# Mutating a minibinder against the right origin-binding protein

The target was the right origin-binding protein: MNTGAFIHDLLGWIDNNLDSRLDIDTVSRRAGYSKWHLQRIFKEHTGYPLAEYIRAQKLQKSVERLAQSDEPILNVAIALGFDSQQSFNRSFKRQFGQAPGAWRRSIGCAQTQGLRQQSAPLSDKGLRSQR

The starting binder had 69 residues: SDIEFLKENREKIMDILLKKMFEDPDAWEEYDKAFDLMGDGNYEALAQNPKLMKIIRESYEEEEAAEQQ

In silico complex, binder last:
């Protein structure tokens, strides 16, 4: 299997397992590569360290959950495998510029105005906007 | 010296840095930079960066304490 096809398959597996603890041991065991080799080829093909990709994807998925319900922020954090709400809040704010509760309130206001505000607040900074 | 410490513990330090990238989202950029420098063997650049050296030594001490438990 060439490296590009391998990375593509790994990305799909990560995206289907975001509700799990995805540490370097777990991902490298699934991938069948050494930790160091996996890190380097992953960065070469995606432009991001493995851990940052996983965190970014978890945070992107959290945006969808926050937009779709009023469930407690803690429940969203736990569902996506964060160690604490505090850790989730810091990561979310770092990636999106505001805390998750504030973000959800802001889309509620924009939703009332009839705007299409269901998209993530950082699509240009997300992993899809590298070009 | 810092350079000797880095060289003698290269494999353990690189494992620790990868683990810390997953565990500590606030410092992932520093762990990633240190990992690349270790991987490239650029110990001098690492040793000249007090922030990265602090992160490496603290993470190394933390891991050693955990292994003694």
């Amino acid at each position: 299997m060439n490296t590009g096809a391998f990375i593509h398959d790994l990305l799909g597996w990560i995206d289907n397992n975001l509700d799990s603890r995805l540490d370097i041991d777990t991902v490298s065991r699934r991938a069948g590569y050494s930790k160091w080799h996996l890190q380097r080829i992953f960065k070469e093909h995606t432009g991001y360290p493995l851990a940052e990709y996983i965190r970014a994807q978890k945070l992107q998925k959290s945006v969808e959950r926050l937009a779709q319900s009023d469930e407690p922020i803690l429940n969203v954090a736990i569902a996506l495998g964060f160690d604490s709400q505090q850790s989730f809040n810091r990561s979310f704010k770092r990636q999106f510029g505001q805390a998750p509760g504030a973000w959800r309130r802001s889309i509620g206001c924009a939703q009332t105005q009839g705007l299409r505000q269901q998209s993530a607040p950082l699509s240009d900074k997300g992993l899809r906007s590298q070009r | 010296s810092d350079i000797e410490f880095l060289k003698e513990n290269r494999e353990k330090i690189m494992d620790i840095l990868l683990k810390k990238m997953f565990e500590d989202p606030d410092a992932w950029e520093e762990y990633d930079k240190a990992f690349d420098l270790m991987g490239d063997g650029n110990y001098e650049a690492l040793a000249q960066n007090p922030k990265l050296m602090k992160i490496i030594r603290e993470s190394y001490e933390e891991e050693e304490a955990a292994e003694q438990q």

The site was mostly helical. From the binder's first helix, Phe22 sat in a largely hydrophobic patch formed by the target's Leu22, Asp23, Ile24, Leu50, Ala51 and Ile54. Binder Glu11, Met14, Asp15 and Leu18 gathered around target Trp36, joined by Phe35 from the second helix. Acidic side chains on that helix and the preceding loop faced the target's Arg40, Lys43, Arg90 and Arg94.

Every structure and effect on binding described here came from computation, not experiment. Each variant was built on and compared with the best design up to that point, called the template. Mutations always refer to the binder.

## M21Q and E58K

Met21, in the binder's first helix, lay against target Gln39 and made a backbone hydrogen bond to target Arg55. Glu58, in its fourth helix, had no lasting contact with the target. Looking at this pair, the predicted binding verdict was favorable, and both mutations entered the template.

Gln21 kept the backbone bond and added a hydrogen bond to target Gln39, although binder Pro25 lost its backbone bond to target Arg94. Lys58 stayed out of the interface. Pairing amide with amide seemed the likelier benefit, but this variant alone could not separate the mutations.

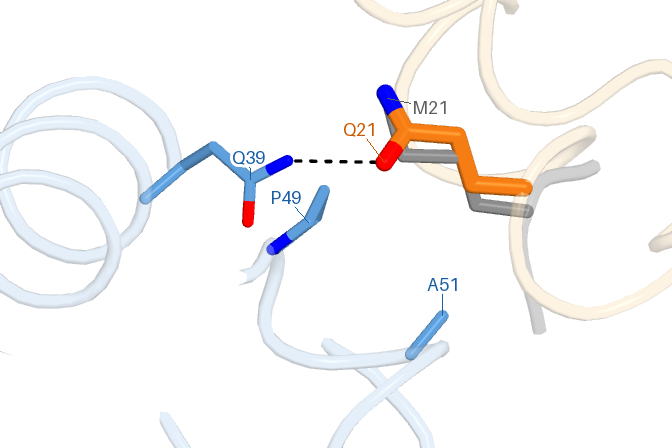
M21Q beside target Gln39, Pro49 and Ala51, with the old side chain gray, the new one orange and target residues blue. Here and below, any dashes link polar atoms that lie close in one sampled model; a bond that most other predictions lack is treated as absent in the text.

## D26R

In the template, the binder's loop residue Asp26 formed a salt bridge with target Arg94. When D26R was introduced, the modelled complex was essentially no different in strength, so the template stood.

Arg26 rested against target Arg90, bringing like charges together. The packing may have offset the repulsion, or charge at this position may have mattered little.

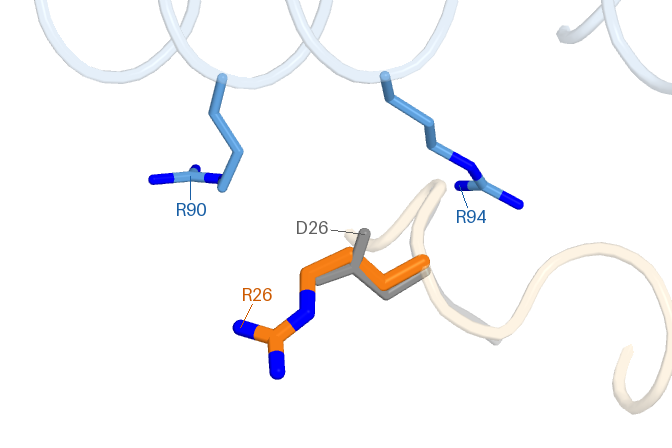
D26R with target Arg90 and Arg94.

## Q21M

This reversion removed the binder amide that bonded to target Gln39, leaving Lys58 in place. Its predicted effect on the binder's hold was a loosening, and Gln21 was retained.

The restored methionine only grazed target Gln39, Pro49, Ala51 and Arg55. This isolated Gln21 as useful, probably because its amide can hydrogen-bond where methionine offers only loose contact.

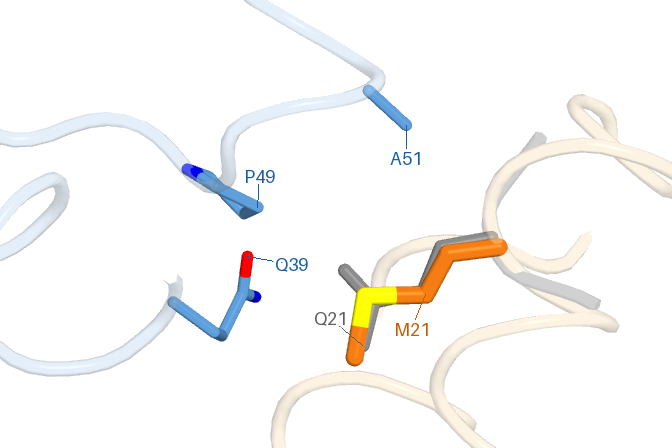
Q21M with target Gln39, Pro49 and Ala51.

## F35W

Phe35, on the binder's second helix, leaned against target Trp36 and Gln39. Here F35W raised predicted binding and was carried forward.

Trp35 had the same partners, while binder Leu18 stopped touching target Trp36 and binder Asp32 lost some packing against target Lys43. The larger indole plausibly covered the same surface more fully, though no new contact accounted for the gain.

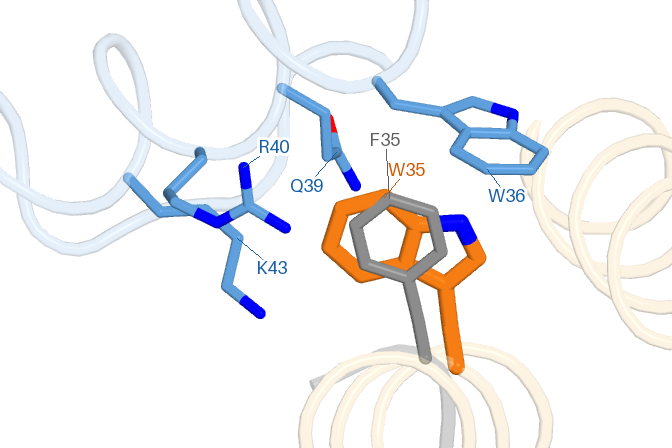
F35W with target Trp36, Gln39, Arg40 and Lys43.

## E11L and F22I

Binder Glu11 touched target Trp36, and binder Phe22 nestled among target Asp23, Ile24, Leu50, Ala51 and Ile54. For E11L with F22I, the computed verdict was strongly unfavorable, and neither was kept.

The binder could no longer be placed reliably, so there were no new contacts to read. A short, branched isoleucine may have been a poor substitute for the ring, but Leu11 could also have contributed.

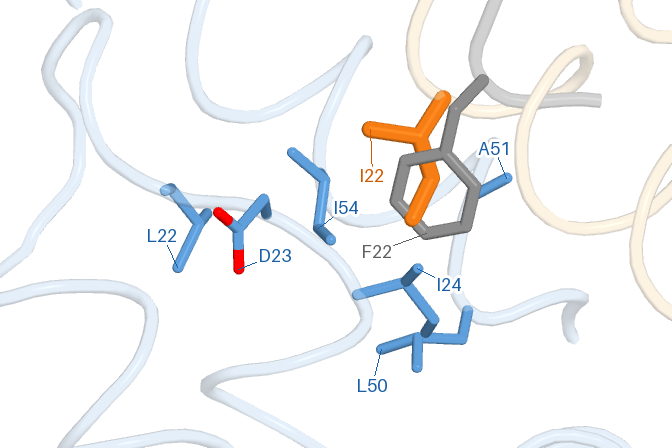
F22I with target Leu22, Asp23, Ile24, Leu50, Ala51 and Ile54.

## F22M

This mutation replaced the binder's ring in the hydrophobic patch with a flexible, still nonpolar chain. With F22M introduced, the complex was predicted to be weaker, and Phe22 stayed.

Within the patch, Met22 reached only target Ala51. Backbone hydrogen bonds appeared from Met22 to target Arg55 and from binder Pro25 to target Arg94, but apparently could not make up for the ring's broad coverage.

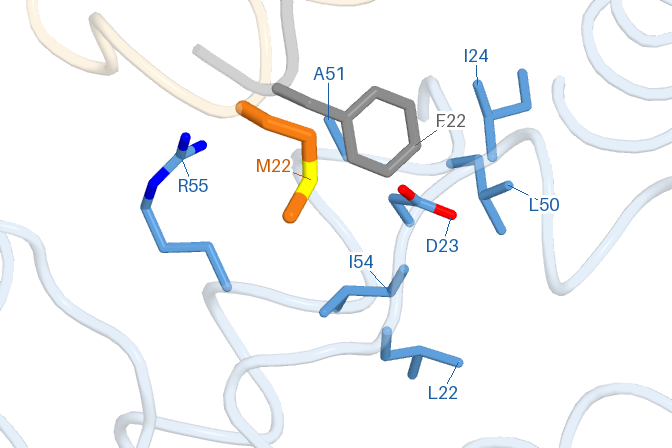
F22M with target Leu22, Asp23, Ile24, Leu50, Ala51, Ile54 and Arg55.

## F22S and W35M

The change involved both Phe22, in the target's hydrophobic patch, and Trp35, against target Trp36 and Gln39. The expected effect was a far looser hold, and the variant was dropped.

No trustworthy arrangement of the complex emerged. Small, polar serine would probably leave the patch uncovered, although its share of the loss could not be separated from that of Met35.

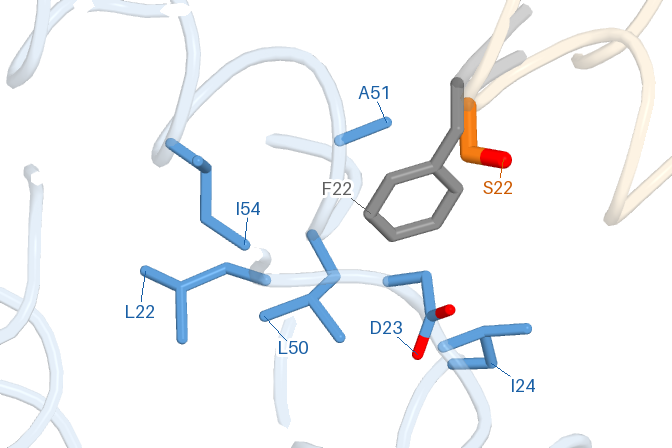
F22S, laid onto the earlier design's pose, with target Leu22, Asp23, Ile24, Leu50, Ala51 and Ile54.

## L18I and F22M

Binder Leu18 contacted target Ile24, Lys35 and Gln39, a helical turn away from where Phe22 met the patch. Here L18I with F22M lowered predicted binding sharply, leaving the template unchanged.

Ile18 kept leucine's partners, and Met22 touched target Asp23, Ile24, Ala51 and Ile54 but not Leu50. Since F22M alone had cost less, isoleucine seemed to add a penalty. The contacts did not explain it, though branching next to the backbone generally suits a helix less well.

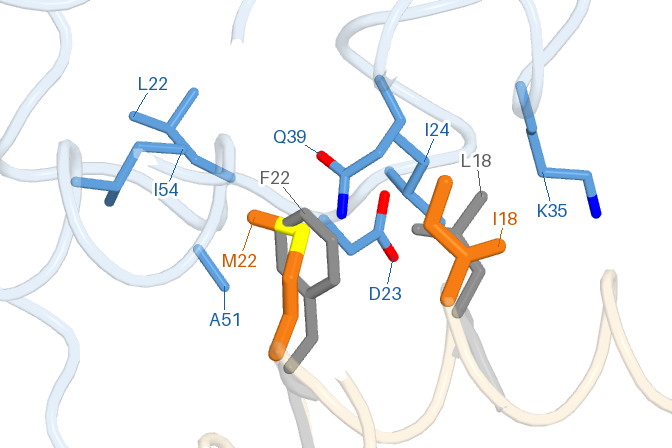
F22M and L18I with target Leu22, Asp23, Ile24, Lys35, Gln39, Ala51 and Ile54.

## D32A

Asp32, in the binder's second helix, made a salt bridge with target Lys43 and lay against target Pro49. Looking at D32A, the predicted verdict was heavily unfavorable, so aspartate remained.

Ala32 lost the bridge and merely brushed Pro49, and the hydrogen bond from binder Trp28 to target Glu52 also went. Because alanine is usually comfortable in a helix, the missing carboxylate was the likeliest cause.

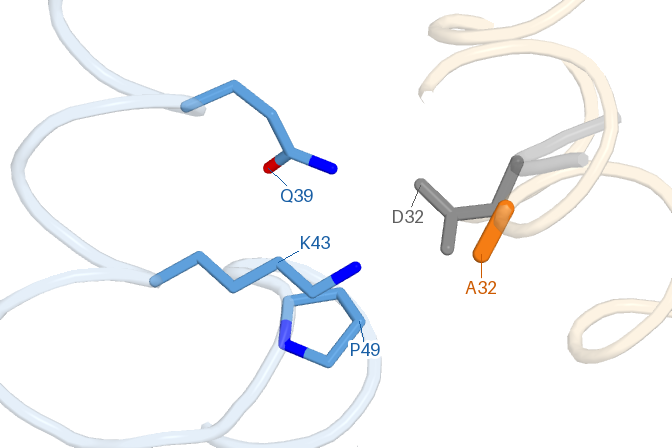
D32A with target Gln39, Lys43 and Pro49.

## L18F

Binder Leu18 lay among target Ile24, Lys35 and Gln39. When phenylalanine was introduced there, the modelled complex was much weaker, and the template kept leucine.

The binder shifted, with Phe18 against target Ile24, Leu50 and Ala51. Binder Phe22 left target Asp23 and reached target Arg55 and Lys58, while target Trp36 lost its contact with binder Glu11 and its hydrogen bond to binder Asp15. The added ring seemed to compete for the patch and pull the helix out of register.

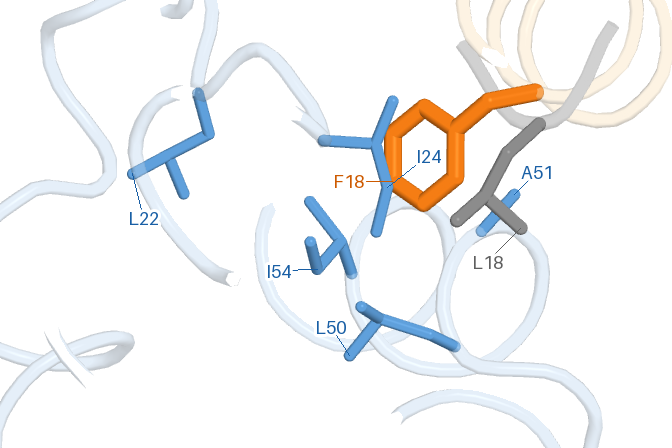
L18F, with the old binder laid onto the new pose, beside target Leu22, Ile24, Leu50, Ala51 and Ile54.

## W28M

Trp28, early in the binder's second helix, rested on target Pro49 and Glu52 and hydrogen-bonded to the latter. The change to methionine tightened the predicted hold, and this variant became the template.

Met28 touched only Pro49, and binder Phe22 lost contact with target Ile54, so the contacts did not explain the gain. Perhaps a slimmer, flexible side chain let the neighboring residues settle more comfortably.

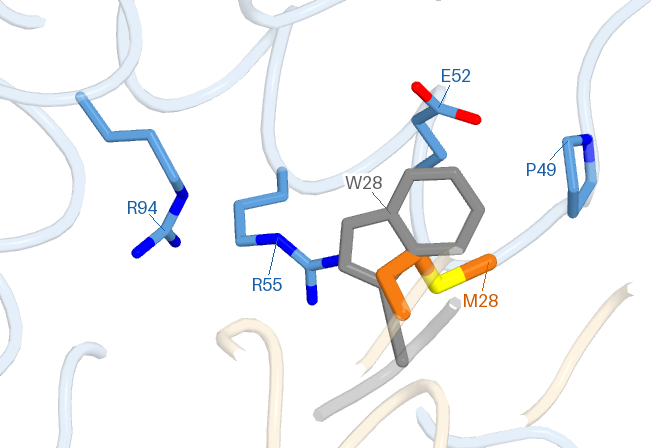
W28M with target Pro49, Glu52, Arg55 and Arg94.

## W35Y

The indole of binder Trp35 covered target Trp36 and Gln39. Here W35Y lowered computed binding and was not adopted.

Tyr35 kept those partners and hydrogen-bonded to the backbone of target Trp36, and binder Phe22 regained target Ile54. However, binder Glu11 and Asp15 both let go of Trp36. The new bond may have come at the price of the first helix's grip on that ring.

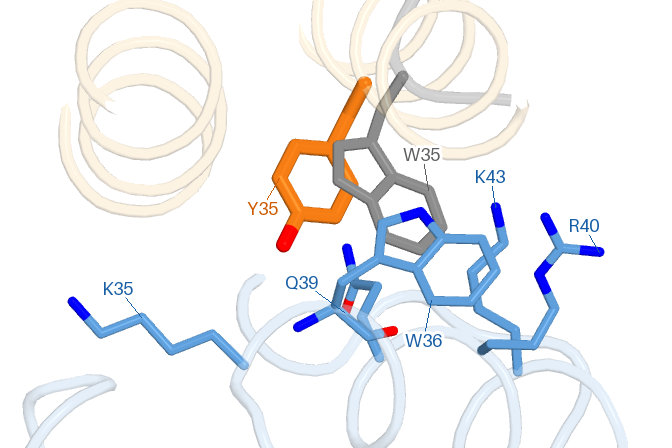
W35Y with target Lys35, Trp36, Gln39, Arg40 and Lys43.

## P25E and W35M

Pro25, in the binder's loop, sat against target Arg55, and Trp35 against target Trp36 and Gln39. For the two mutations together, the predicted verdict was very unfavorable, and both were discarded.

Glu25 formed salt bridges with target Arg55 and Arg94 and a hydrogen bond to target Ser91. Met35 lost target Gln39, and binder Glu11 and Asp15 again parted from target Trp36. Those losses, or the removal of proline's rigidity, may have outweighed the new polar contacts.

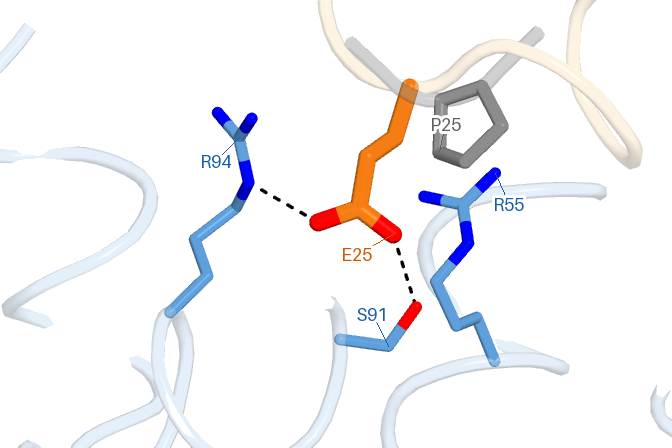
P25E with target Arg55, Ser91 and Arg94.

## E11D and D40Q

Binder Glu11 lay against target Trp36, while binder Asp40 by now only skimmed target Arg40. When E11D and D40Q were introduced, predicted affinity was about the same, and the template was unchanged.

Asp11 still reached Trp36, and Gln40 made no persistent contact. Unless the effects cancelled, neither the length of the acid at 11 nor the charge at 40 mattered much.

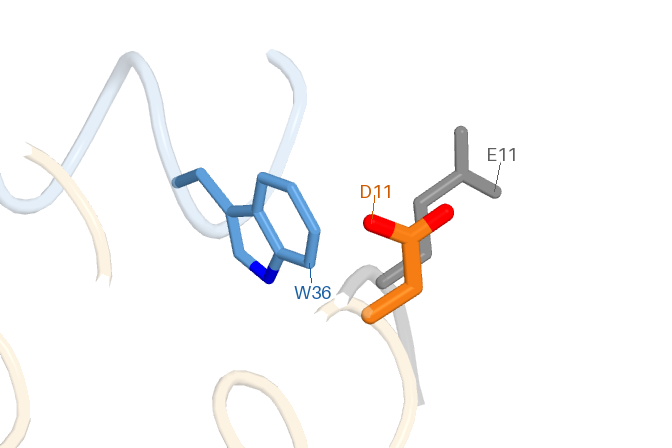
E11D with target Trp36.

## Q21Y and W35Y

Tyrosines replaced binder Gln21, which bonded to target Gln39 and Arg55, and binder Trp35, which covered target Trp36 and Gln39. The computed effect on the hold was a large loosening, and neither mutation survived.

Tyr21 kept the backbone bond to Arg55 but abandoned Gln39 for target Pro49, Ala51 and Glu52, hydrogen-bonding to the last. Tyr35 again bonded to the backbone of target Trp36. The binder shifted, its Phe22 reaching target Arg55 and Phe82 and its Glu11 and Asp15 leaving Trp36. The loss exceeded that from W35Y alone, suggesting that bulk at 21 did further harm.

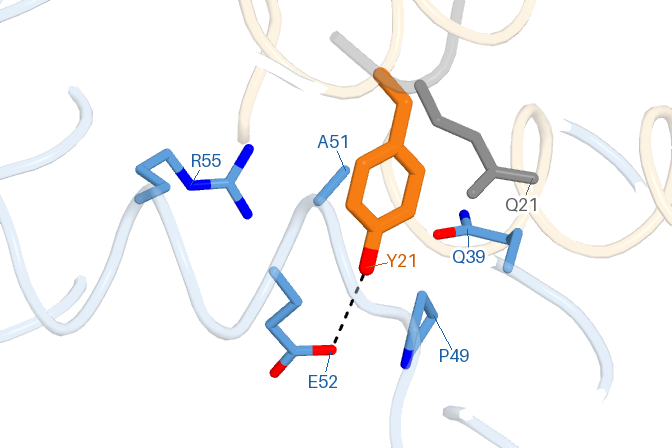
Q21Y with target Gln39, Pro49, Ala51, Glu52 and Arg55.

## D26E

Binder Asp26 was paired with target Arg94. Here D26E kept predicted binding roughly steady and was not carried forward.

The longer acid bridged to target Arg90 instead. Taken with the similar result for arginine, this suggested that a salt bridge from this loop position contributed little.

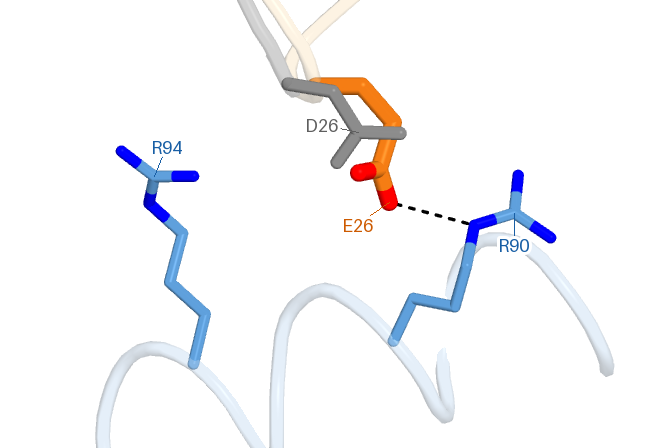
D26E with target Arg90 and Arg94.

## L18E and W35R

Binder Leu18 touched target Ile24, Lys35 and Gln39, and binder Trp35 touched target Trp36 and Gln39. With charges at both positions, the modelled binding verdict was severely unfavorable, and the template stood.

The binder's position became too uncertain to interpret. Charged groups are costly to strip of water and probably suited these packing sites poorly, but neither mutation was tested alone.

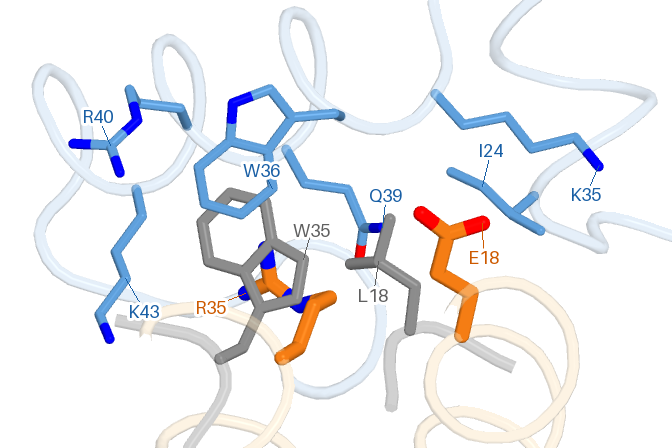
L18E and W35R with target Ile24, Lys35, Trp36, Gln39, Arg40 and Lys43.

## D36P

Asp36, on the binder's second helix, formed a salt bridge with target Lys43. When D36P was introduced, the predicted complex was weaker, so aspartate was kept.

Pro36 had no stable partner. Binder Trp35 gained target Arg40 and binder Phe22 gained target Ile54, but binder Glu11 and Asp15 lost target Trp36. Proline removed the charge and may also have distorted the helix, since it cannot donate a backbone hydrogen bond.

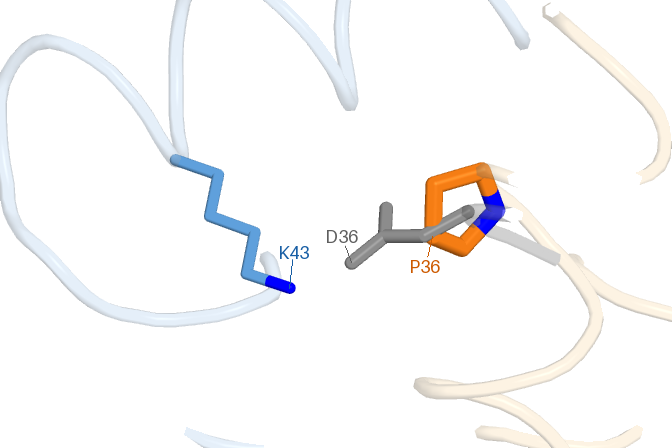
D36P with target Lys43.

## L18F alongside Met28

In the template carrying Met28, binder Leu18 still contacted target Ile24, Lys35 and Gln39. The change to phenylalanine left the predicted hold far looser, and it was rejected.

Phe18 again moved onto target Ile24, Leu50 and Ala51, and the binder shifted. Its Phe22 lost target Leu22 while gaining target Ile54 and Arg55, and its Asp15 left target Trp36 and approached the like charge of target Asp25. The repeat supported the idea that a ring at 18 displaces the first helix.

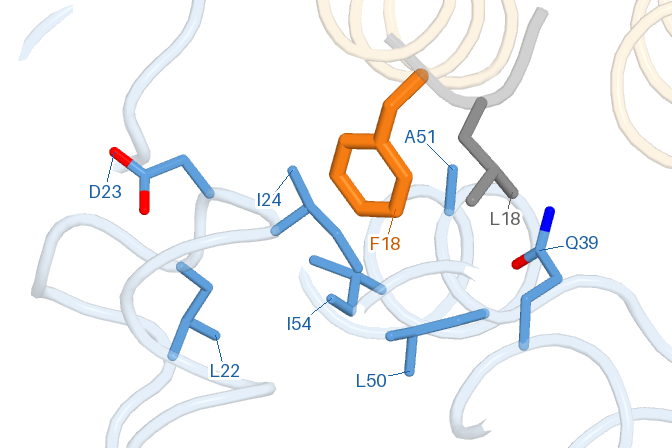
L18F with target Leu22, Asp23, Ile24, Gln39, Leu50, Ala51 and Ile54.

## The final design: M21Q, W28M, F35W and E58K

The best design was the template established by W28M: SDIEFLKENREKIMDILLKKQFEDPDAMEEYDKAWDLMGDGNYEALAQNPKLMKIIRKSYEEEEAAEQQ

It was predicted to bind far better than the starting design, and its interface was modelled with confidence.

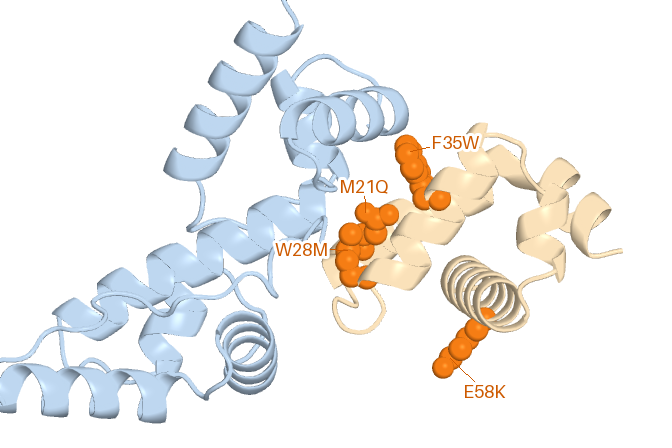
The whole final complex, with the target pale blue, the binder pale orange and side chains that differ from the start as orange spheres.

## What the predictions favored

On the binder's first helix, the predictions favored phenylalanine at 22, spread across the target's patch around Ile24, Leu50 and Ala51, with leucine at 18 beside it. Glutamine at 21 supplied a hydrogen-bonding partner for target Gln39. Target Trp36 was best enclosed by binder Glu11, Met14 and Asp15 together with tryptophan at 35, which did better than phenylalanine or tyrosine.

Elsewhere on the binder's second helix, they favored aspartate at 32 facing target Lys43, with weaker evidence for the acid at 36, and methionine over tryptophan at 28 against target Pro49. Binder position 26 tolerated either charge, and 11 and 40 accepted a pair of mild changes.

The binder changes to avoid were removing the ring at 22, adding one at 18, deleting the carboxylate at 32 and putting proline at 36. Isoleucine at 18, tyrosine at 21 and charges at 18 and 35 also fared poorly, though only tested in combinations. New hydrogen bonds and salt bridges did not rescue predicted binding in any variant whose Asp15 lost hold of target Trp36.